How does a small helical protein grip a surface that mixes exposed helix, looping backbone and scattered charges? Its nonpolar side chains must fit the bumps, while any polar group it covers needs a partner to replace lost water. The target here is L-selectin from Amphibalanus amphitrite, possibly just one domain of it.

Target sequence: MGGLFLSFLAPETSHYEYTWQEAAYQCASRGLVLVSIENYEKDHYIASLLRKYHVPFIWTSGTKHGYSFRWVNGKTIGPYSYSNWSRTGGNGYPQPDNREGHEYCLAVLNEFYHDGIVWHDIACHHKKAFICERPAKHPY

Starting binder: SVNVNAMTMSDLLVTGIAVAEFIAQKKAKNEKQRKRLKEIRKRLEELSDLYEAGKLSKDQEQEVKDLYLEIVAAAQSN

Folding the sequences together gives this model.
């Protein structure tokens, strides 16, 4: 789990919140990418950070493509992949057509709806903290 | 510095389009840079369509990497 950039801890970013696009820019300027939460261990670790530092929400690399979310590395979040979607917030319904290809983004919310530290589909223009990671090595 | 050879094509395309658009809209230091980043975003969108269709050539993969490096350089210098 080393090598994460935590916007809520770094002096240059901790006093601001960012749209998804701004967060992507902040990660890219550091040679990083927004975090992809592909497994329970990573999700649990991130949740522990949000709880410890009282962070209400962060952006991840997840973006909506049609009716499905994908991580920035291209992996689709589907029925056989790890996920931690809230059942009570955000409602998860399909959204209007997005001419730029990204209208809804995946955020981790910390007890925002008293539903745990879980994933929500949030309009990408909302402002949040963010977490970056080193880009994936060529897995193939 | 960023190692584009360690990034998937999806990483480069998705992140590159978002960052190029952001720079063009909010961070460009002059109109020449704004115009260039708009051109890069448009080209990456075309390359993204080809990638999704399974039609991205090896030369086009290198083009994506080169464009992404240009975006990061702009982000780091602005």
């Amino acid at each position: 789990m080393g090598g994460l950039f935590l916007s809520f801890l770094a002096p240059e970013t901790s006093h601001y919140e960012y749209t998804w696009q701004e967060a992507a820019y902040q990660c890219a300027s550091r040679g990083l990418v927004l975090v992809s939460i592909e497994n329970y261990e990573k999700d649990h670790y991130i949740a522990s950070l949000l709880r410890k530092y009282h962070v209400p929400f962060i952006w991840t690399s997840g973006t909506k493509h049609g009716y499905s979310f994908r991580w920035v590395n291209g992996k689709t979040i589907g029925p056989y992949s790890y996920s931690n979607w809230s059942r009570t917030g955000g409602n998860g319904y399909p959204q209007p057509d997005n001419r730029e290809g990204h209208e809804y983004c995946l955020a981790v919310l910390n007890e925002f709806y008293h539903d745990g530290i879980v994933w929500h589909d949030i309009a990408c223009h909302h402002k949040k903290a963010f977490i970056c990671e080193r880009p994936a090595k060529h897995p193939y | 510095s960023v190692n584009v050879n360690a990034m998937t094509m999806s990483d480069l395309l998705v992140t590159g389009i978002a960052v190029a658009e952001f720079i063009a809209q909010k961070k460009a230091k002059n109109e020449k840079q704004r115009k260039r980043l708009k051109e890069i975003r448009k080209r990456l969108e075309e390359l993204s369509d080809l990638y999704e269709a399974g039609k991205l050539s090896k030369d086009q993969e290198q083009e994506v990497k080169d464009l992404y490096l240009e975006i990061v350089a702009a982000a780091q210098s602005n």

Every structure and binding outcome here comes from computation rather than experiment.

The binder starts with its first and third helices against the target helix running through W20 to S29. The beginning of its first helix meets the target loop at V72 to G74, and its second helix reaches target R70. Each variant is built from, and compared with, the best design so far, called the parent.

## Position 52

Q: Is binding gained or reduced with E to L at position 52?

A: Predicted binding is sharply reduced. Binder E52 forms a salt bridge with target R70, and with leucine the complex cannot be modelled reliably. The arginine probably needs its negative partner. The parent stays.

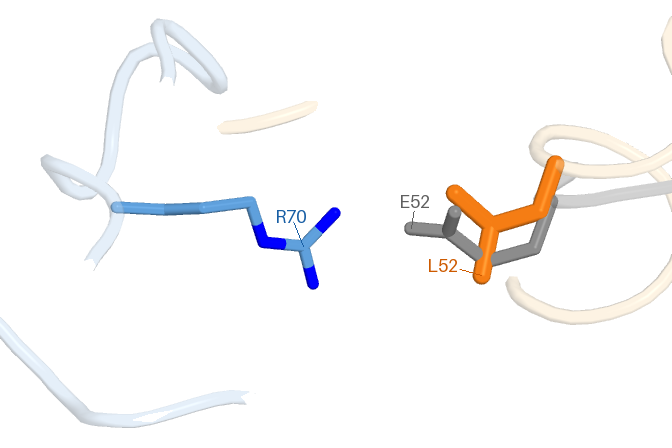
E to L at position 52 beside target R70, with the old side chain gray, the new one orange and target residues blue. In every panel, a dashed line is a polar contact in that particular model; only those that persist from model to model count as bonds in the text.

## Positions 68 and 76

Q: Do Y to F at position 68 and Q to N at position 76 weaken or strengthen binding?

A: They greatly weaken it in the prediction, leaving no trustworthy arrangement. In the parent, Y68 grazes target A28 and L32, while Q76 rests on target S29 and hydrogen-bonds to its backbone. The lost hydroxyl, the shorter amide or both could be responsible. Neither is kept.

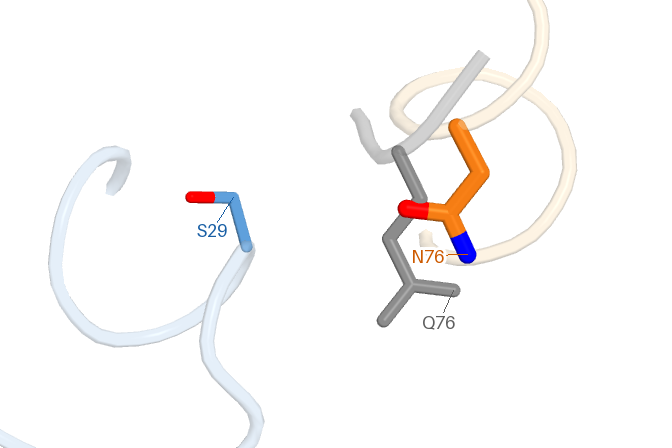
Q to N at position 76, with target S29.

## Position 38

Q: Does the variant with K to A at position 38 gain or lose affinity?

A: It gains predicted affinity and becomes the parent. Neither residue holds a steady contact with the target, so the interface offers no explanation. Alanine favors helices and may steady the binder's second one.

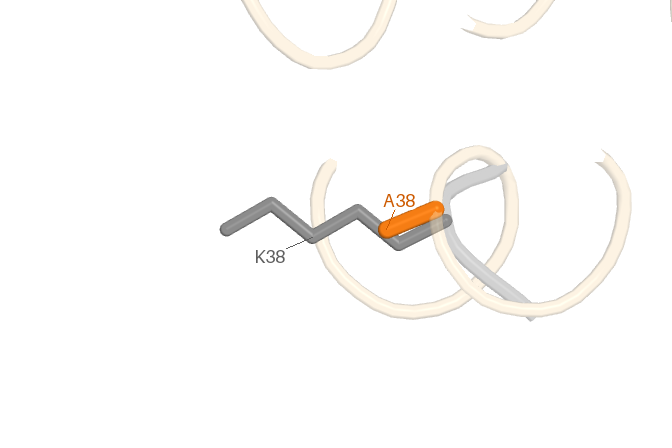
K to A at position 38, with no target residue near enough to draw.

## Position 5

Q: Does N to D at position 5 compromise binding?

A: No, it is a predicted improvement and is carried forward. Binder N5 has no lasting target contact, whereas D5 just brushes target K137. Attraction between the opposite charges may help, though no salt bridge appears.

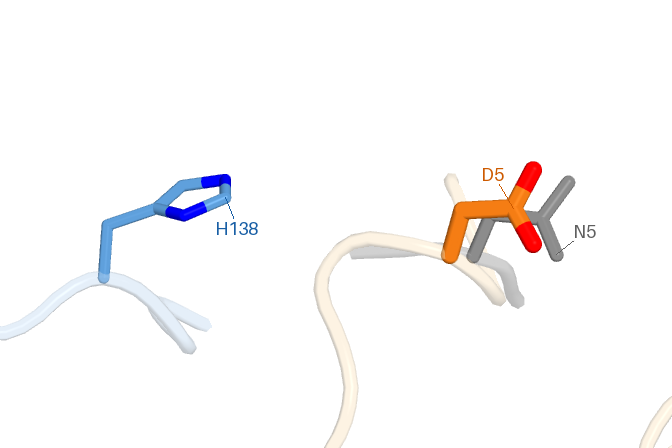
N to D at position 5, with target H138.

## Position 71

Q: Is binding gained or reduced with I to V at position 71?

A: Neither; computed binding is about unchanged, so the parent stays. Neither side chain engages the target, and the binder's third helix seems to tolerate one carbon fewer here.

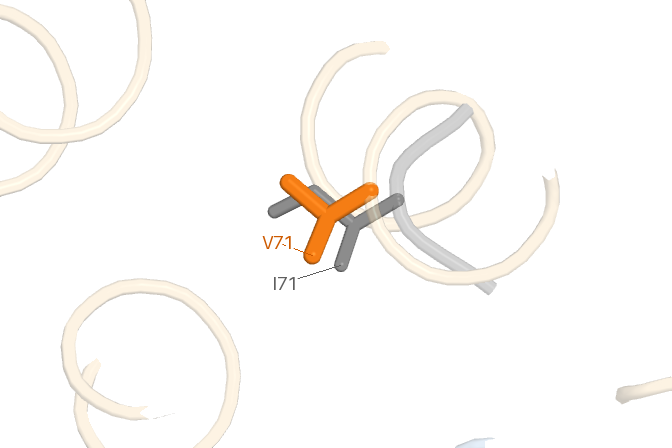
I to V at position 71, with no target residue in drawing range.

## Position 22

Q: Does F to A at position 22 weaken or strengthen binding?

A: It severely weakens modelled binding and is dropped. The ring of binder F22 lies against target Q21, E22 and Y25. With alanine, no dependable binding geometry emerges, presumably because a methyl group cannot cover that much of the target helix.

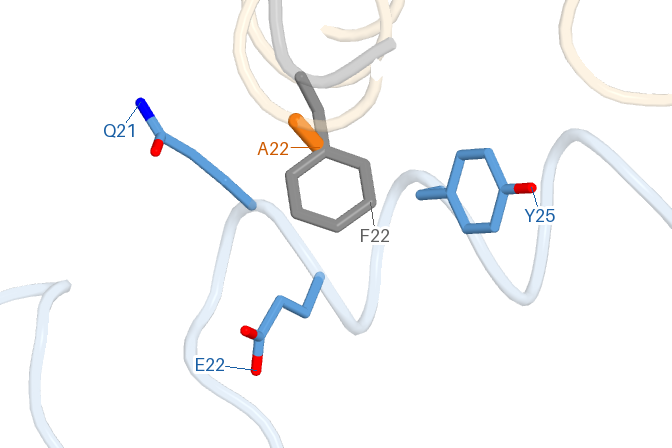
F to A at position 22, with target Q21, E22 and Y25.

## Position 6

Q: Does A to D at position 6 gain or lose affinity for the binder?

A: Neither; predicted affinity is conserved, and alanine stays. This binder loop residue hydrogen-bonds to target K137 backbone to backbone, which either amino acid can do. The added charge forms no salt bridge.

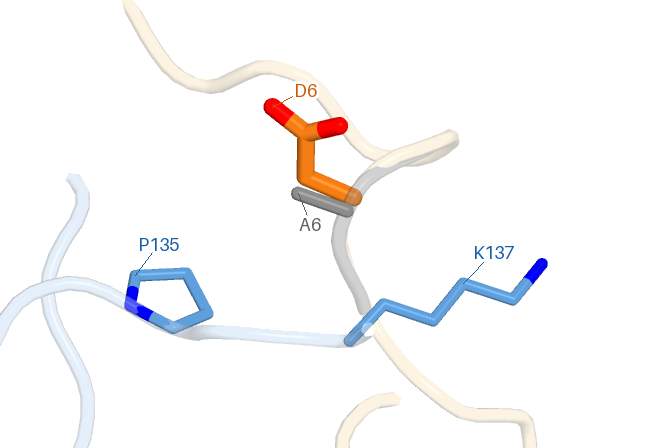
A to D at position 6, with target P135 and K137.

## Position 19

Q: Does V to M at position 19 compromise binding?

A: Yes, badly, according to the model, which no longer places the binder with confidence. Binder V19 nestles among target A24, Y25 and A28. Methionine is also nonpolar, but probably too long for that close fit. Valine stays.

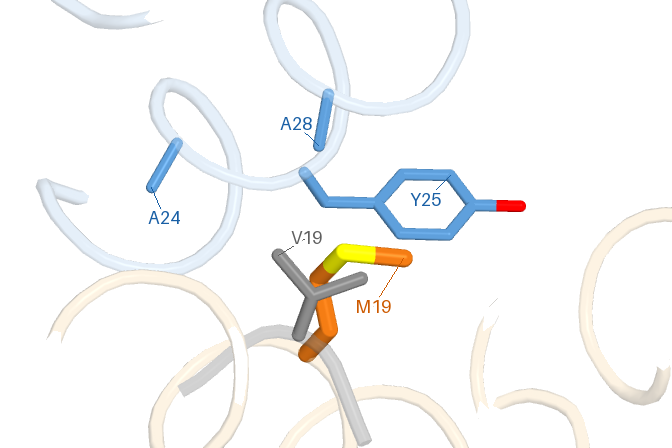
V to M at position 19, with target A24, Y25 and A28.

## Position 11

Q: Is binding gained or reduced with D to N at position 11?

A: Neither; the prediction is much the same, and the parent stands. Binder N11 keeps the backbone hydrogen bond to target V72 and leans on that residue, but gives up the aspartate's contacts with target N73. Binder T8 replaces S10 in packing against N73, and binder Q76 loses its hydrogen bond to target S29. The negative charge seems dispensable.

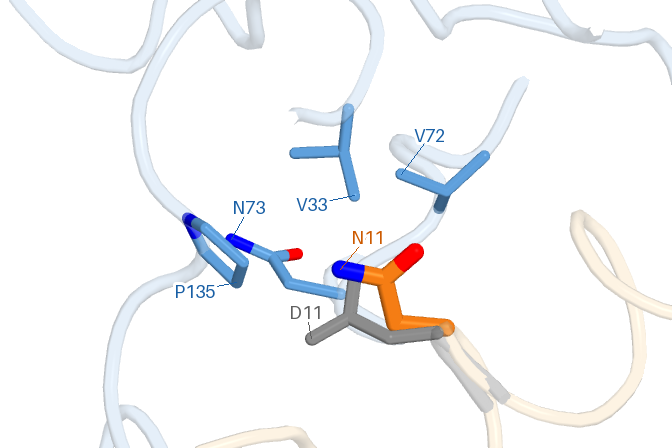
D to N at position 11, with target V33, V72, N73 and P135.

## Positions 11 and 76

Q: Do D to N at position 11 and Q to L at position 76 weaken or strengthen binding?

A: They markedly weaken predicted binding and are discarded. Binder N11 holds target V72 and N73, and binder A6 adds a backbone bond to target H138. Binder L76 still touches target S29 but cannot hydrogen-bond to it. Since N11 alone is neutral, leucine is the likely cause. The previous variant loses the same S29 bond harmlessly, so placing a greasy group at this polar spot may matter too.

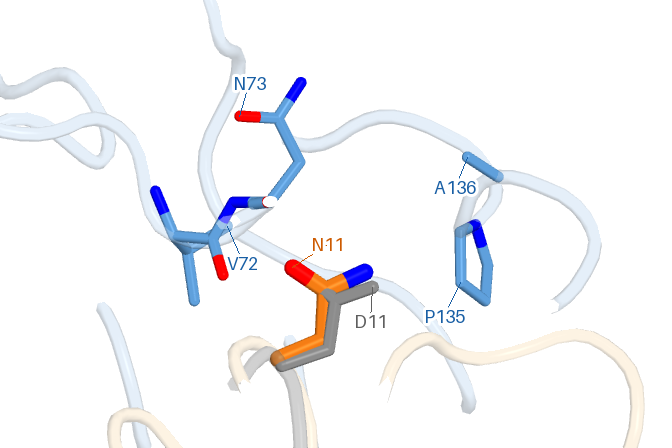
D to N at position 11, with target V72, N73, P135 and A136.

## Positions 11 and 41

Q: With D to E at position 11 and R to H at position 41, is affinity gained or lost?

A: The variant gains predicted affinity, and both mutations enter the parent. One carbon longer, binder E11 still touches target V72 and N73, now also reaches V33, P135 and A136, and trades a hydrogen bond to the N73 backbone for one to that of A136. Binder E21 gains a bond to target Q21, while binder V19 slips off target A28. Position 41 has no steady contact either way. Glutamate's reach is a plausible explanation, but neither mutation is tested alone.

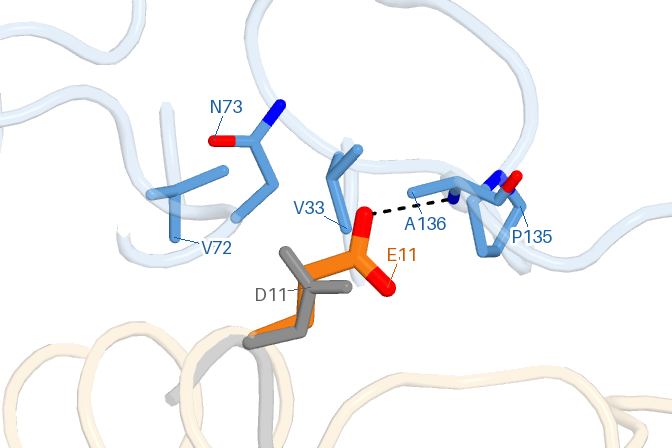
D to E at position 11, with target V33, V72, N73, P135 and A136.

## Position 8

Q: Does T to Y at position 8 compromise binding?

A: No, it roughly matches the parent in the model and is not adopted. Binder T8 touches target K137, whereas tyrosine lies against target N73, A136 and H138. Nearby contacts shuffle, with binder E11 no longer packing on A136, so gains and losses may cancel.

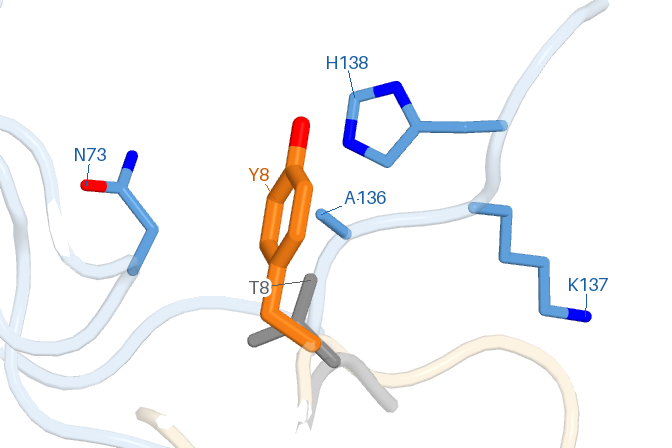
T to Y at position 8, with target N73, A136, K137 and H138.

## Position 68

Q: Is binding gained or reduced with Y to F at position 68 alone?

A: Predicted binding is greatly reduced, so tyrosine stays. Binder Y68 only skims target A28 and L32, and F68 has no steady contact. So slight a change hardly explains the drop; the hydroxyl may help position the binder's helices. This mutation could also account for the earlier loss when paired with N76.

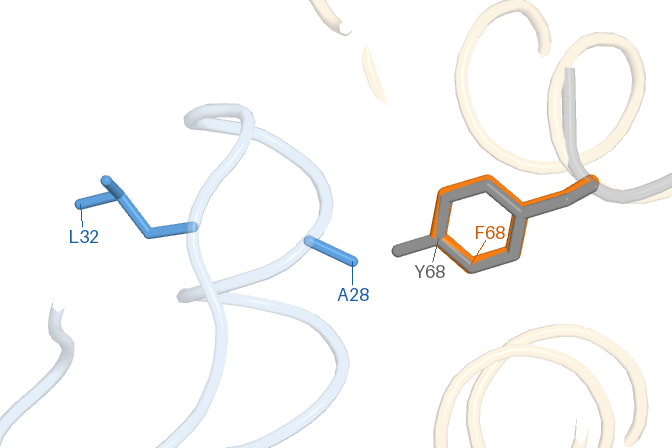
Y to F at position 68, with target A28 and L32.

## Position 6 again

Q: Does A to K at position 6 weaken or strengthen binding?

A: Neither; modelled binding is steady, and the parent remains. Lysine keeps the backbone bond to target K137 and adds packing against target K137 and P139. With small, negative and positive residues faring alike, the backbone appears to be what counts.

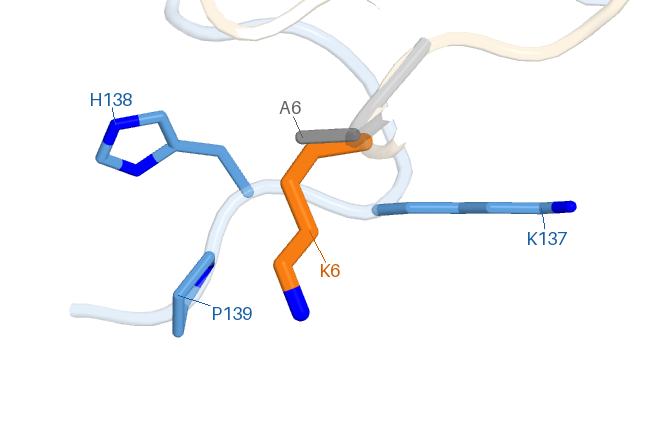
A to K at position 6, with target K137, H138 and P139.

## Positions 11 and 25

Q: Do E to I at position 11 and Q to Y at position 25 gain or lose affinity?

A: They lose predicted affinity and are set aside. Binder I11 retains target V72 and N73 but not V33, P135 or A136. The binder's opening loop also lets go of target G31 and K137, although binder V19 regains target A28. Binder position 25 makes no steady contact before or after. Isoleucine's shorter, nonpolar side chain is a reasonable suspect, but its effect is not isolated.

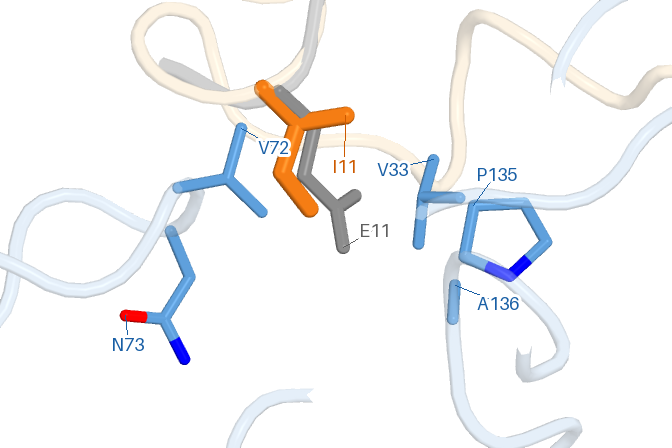
E to I at position 11, with target V33, V72, N73, P135 and A136.

## Position 10

Q: Does S to A at position 10 compromise binding?

A: Yes, predicted binding falls, and serine stays. Binder S10 hydrogen-bonds to the backbone of target V72 and G74. Alanine still touches target N73 but makes neither bond, suggesting that the hydroxyl anchors this loop.

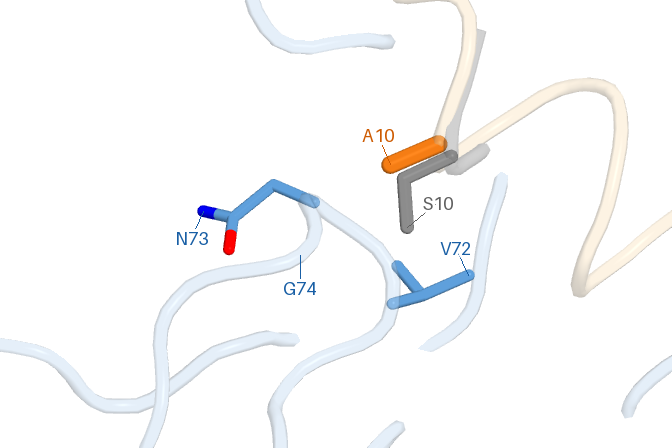
S to A at position 10, with target V72, N73 and G74.

## Positions 6 and 14

Q: Is binding gained or reduced with A to D at position 6 and V to M at position 14?

A: Neither; computed binding is essentially level, and the parent stays. Binder D6 keeps the backbone bond to target K137. Binder M14 touches target V72, as valine does, and extends to target W71. There seems to be more room here than at position 19.

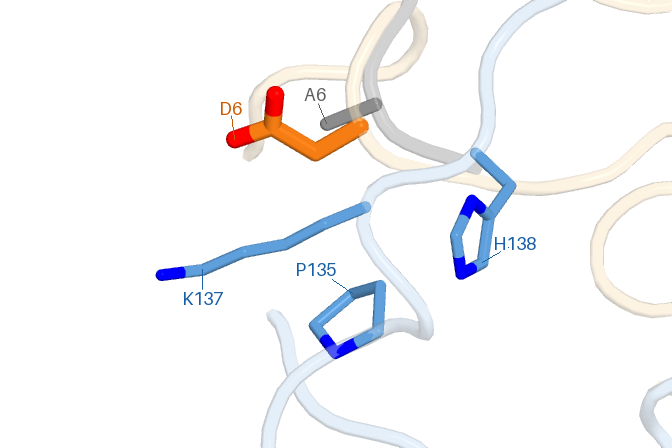
A to D at position 6, with target P135, K137 and H138.

## Position 25

Q: Does Q to E at position 25 weaken or strengthen binding?

A: Neither; predicted binding holds steady, and glutamine stays. Neither binder residue makes a lasting target contact, so the new charge probably just faces water.

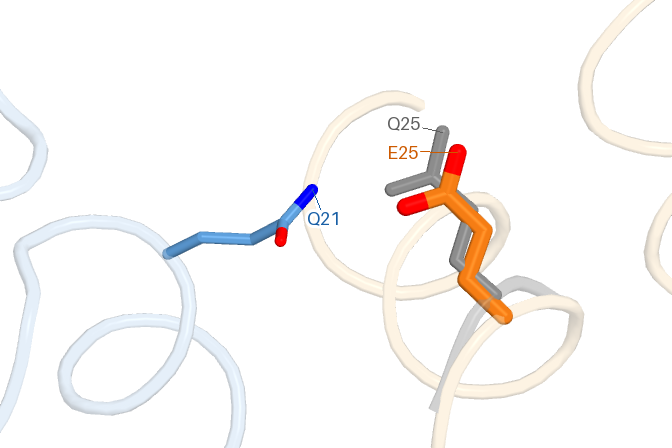
Q to E at position 25, with target Q21.

## What this target wants

The best design carries N to D at position 5, D to E at 11, K to A at 38 and R to H at 41. It is predicted to bind far better than the start, with a confidently modelled interface.

Final binder: SVNVDAMTMSELLVTGIAVAEFIAQKKAKNEKQRKRLAEIHKRLEELSDLYEAGKLSKDQEQEVKDLYLEIVAAAQSN

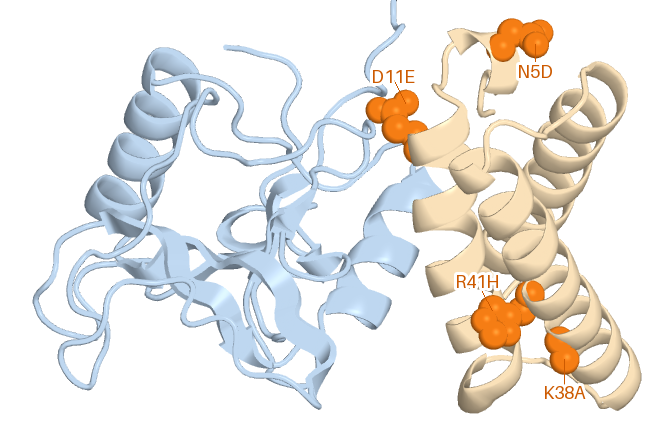
The final complex, with the target pale blue, the binder pale orange and the side chains changed from the start as orange spheres.

Against the target helix, the predictions favor a compact nonpolar residue at binder position 19, a broad ring at 22, tyrosine at 68 and glutamine at 76. Target R70 appears to want an acidic partner at binder position 52. For the target loops, the favored binder has a small hydroxyl at 10, aspartate at 5 and a long polar side chain at 11, though that glutamate's benefit is seen only alongside H41. Alanine at 38 also helps, without touching the target.

The predictions argue against lengthening binder residue 19, shrinking 22, removing the hydroxyl at 10 or 68, and putting leucine at 52 or, probably, 76. Binder positions 6, 8, 14 and 71, and glutamate at 25, offer some freedom, but extra contacts at 6, 8 and 14 bring no predicted gain.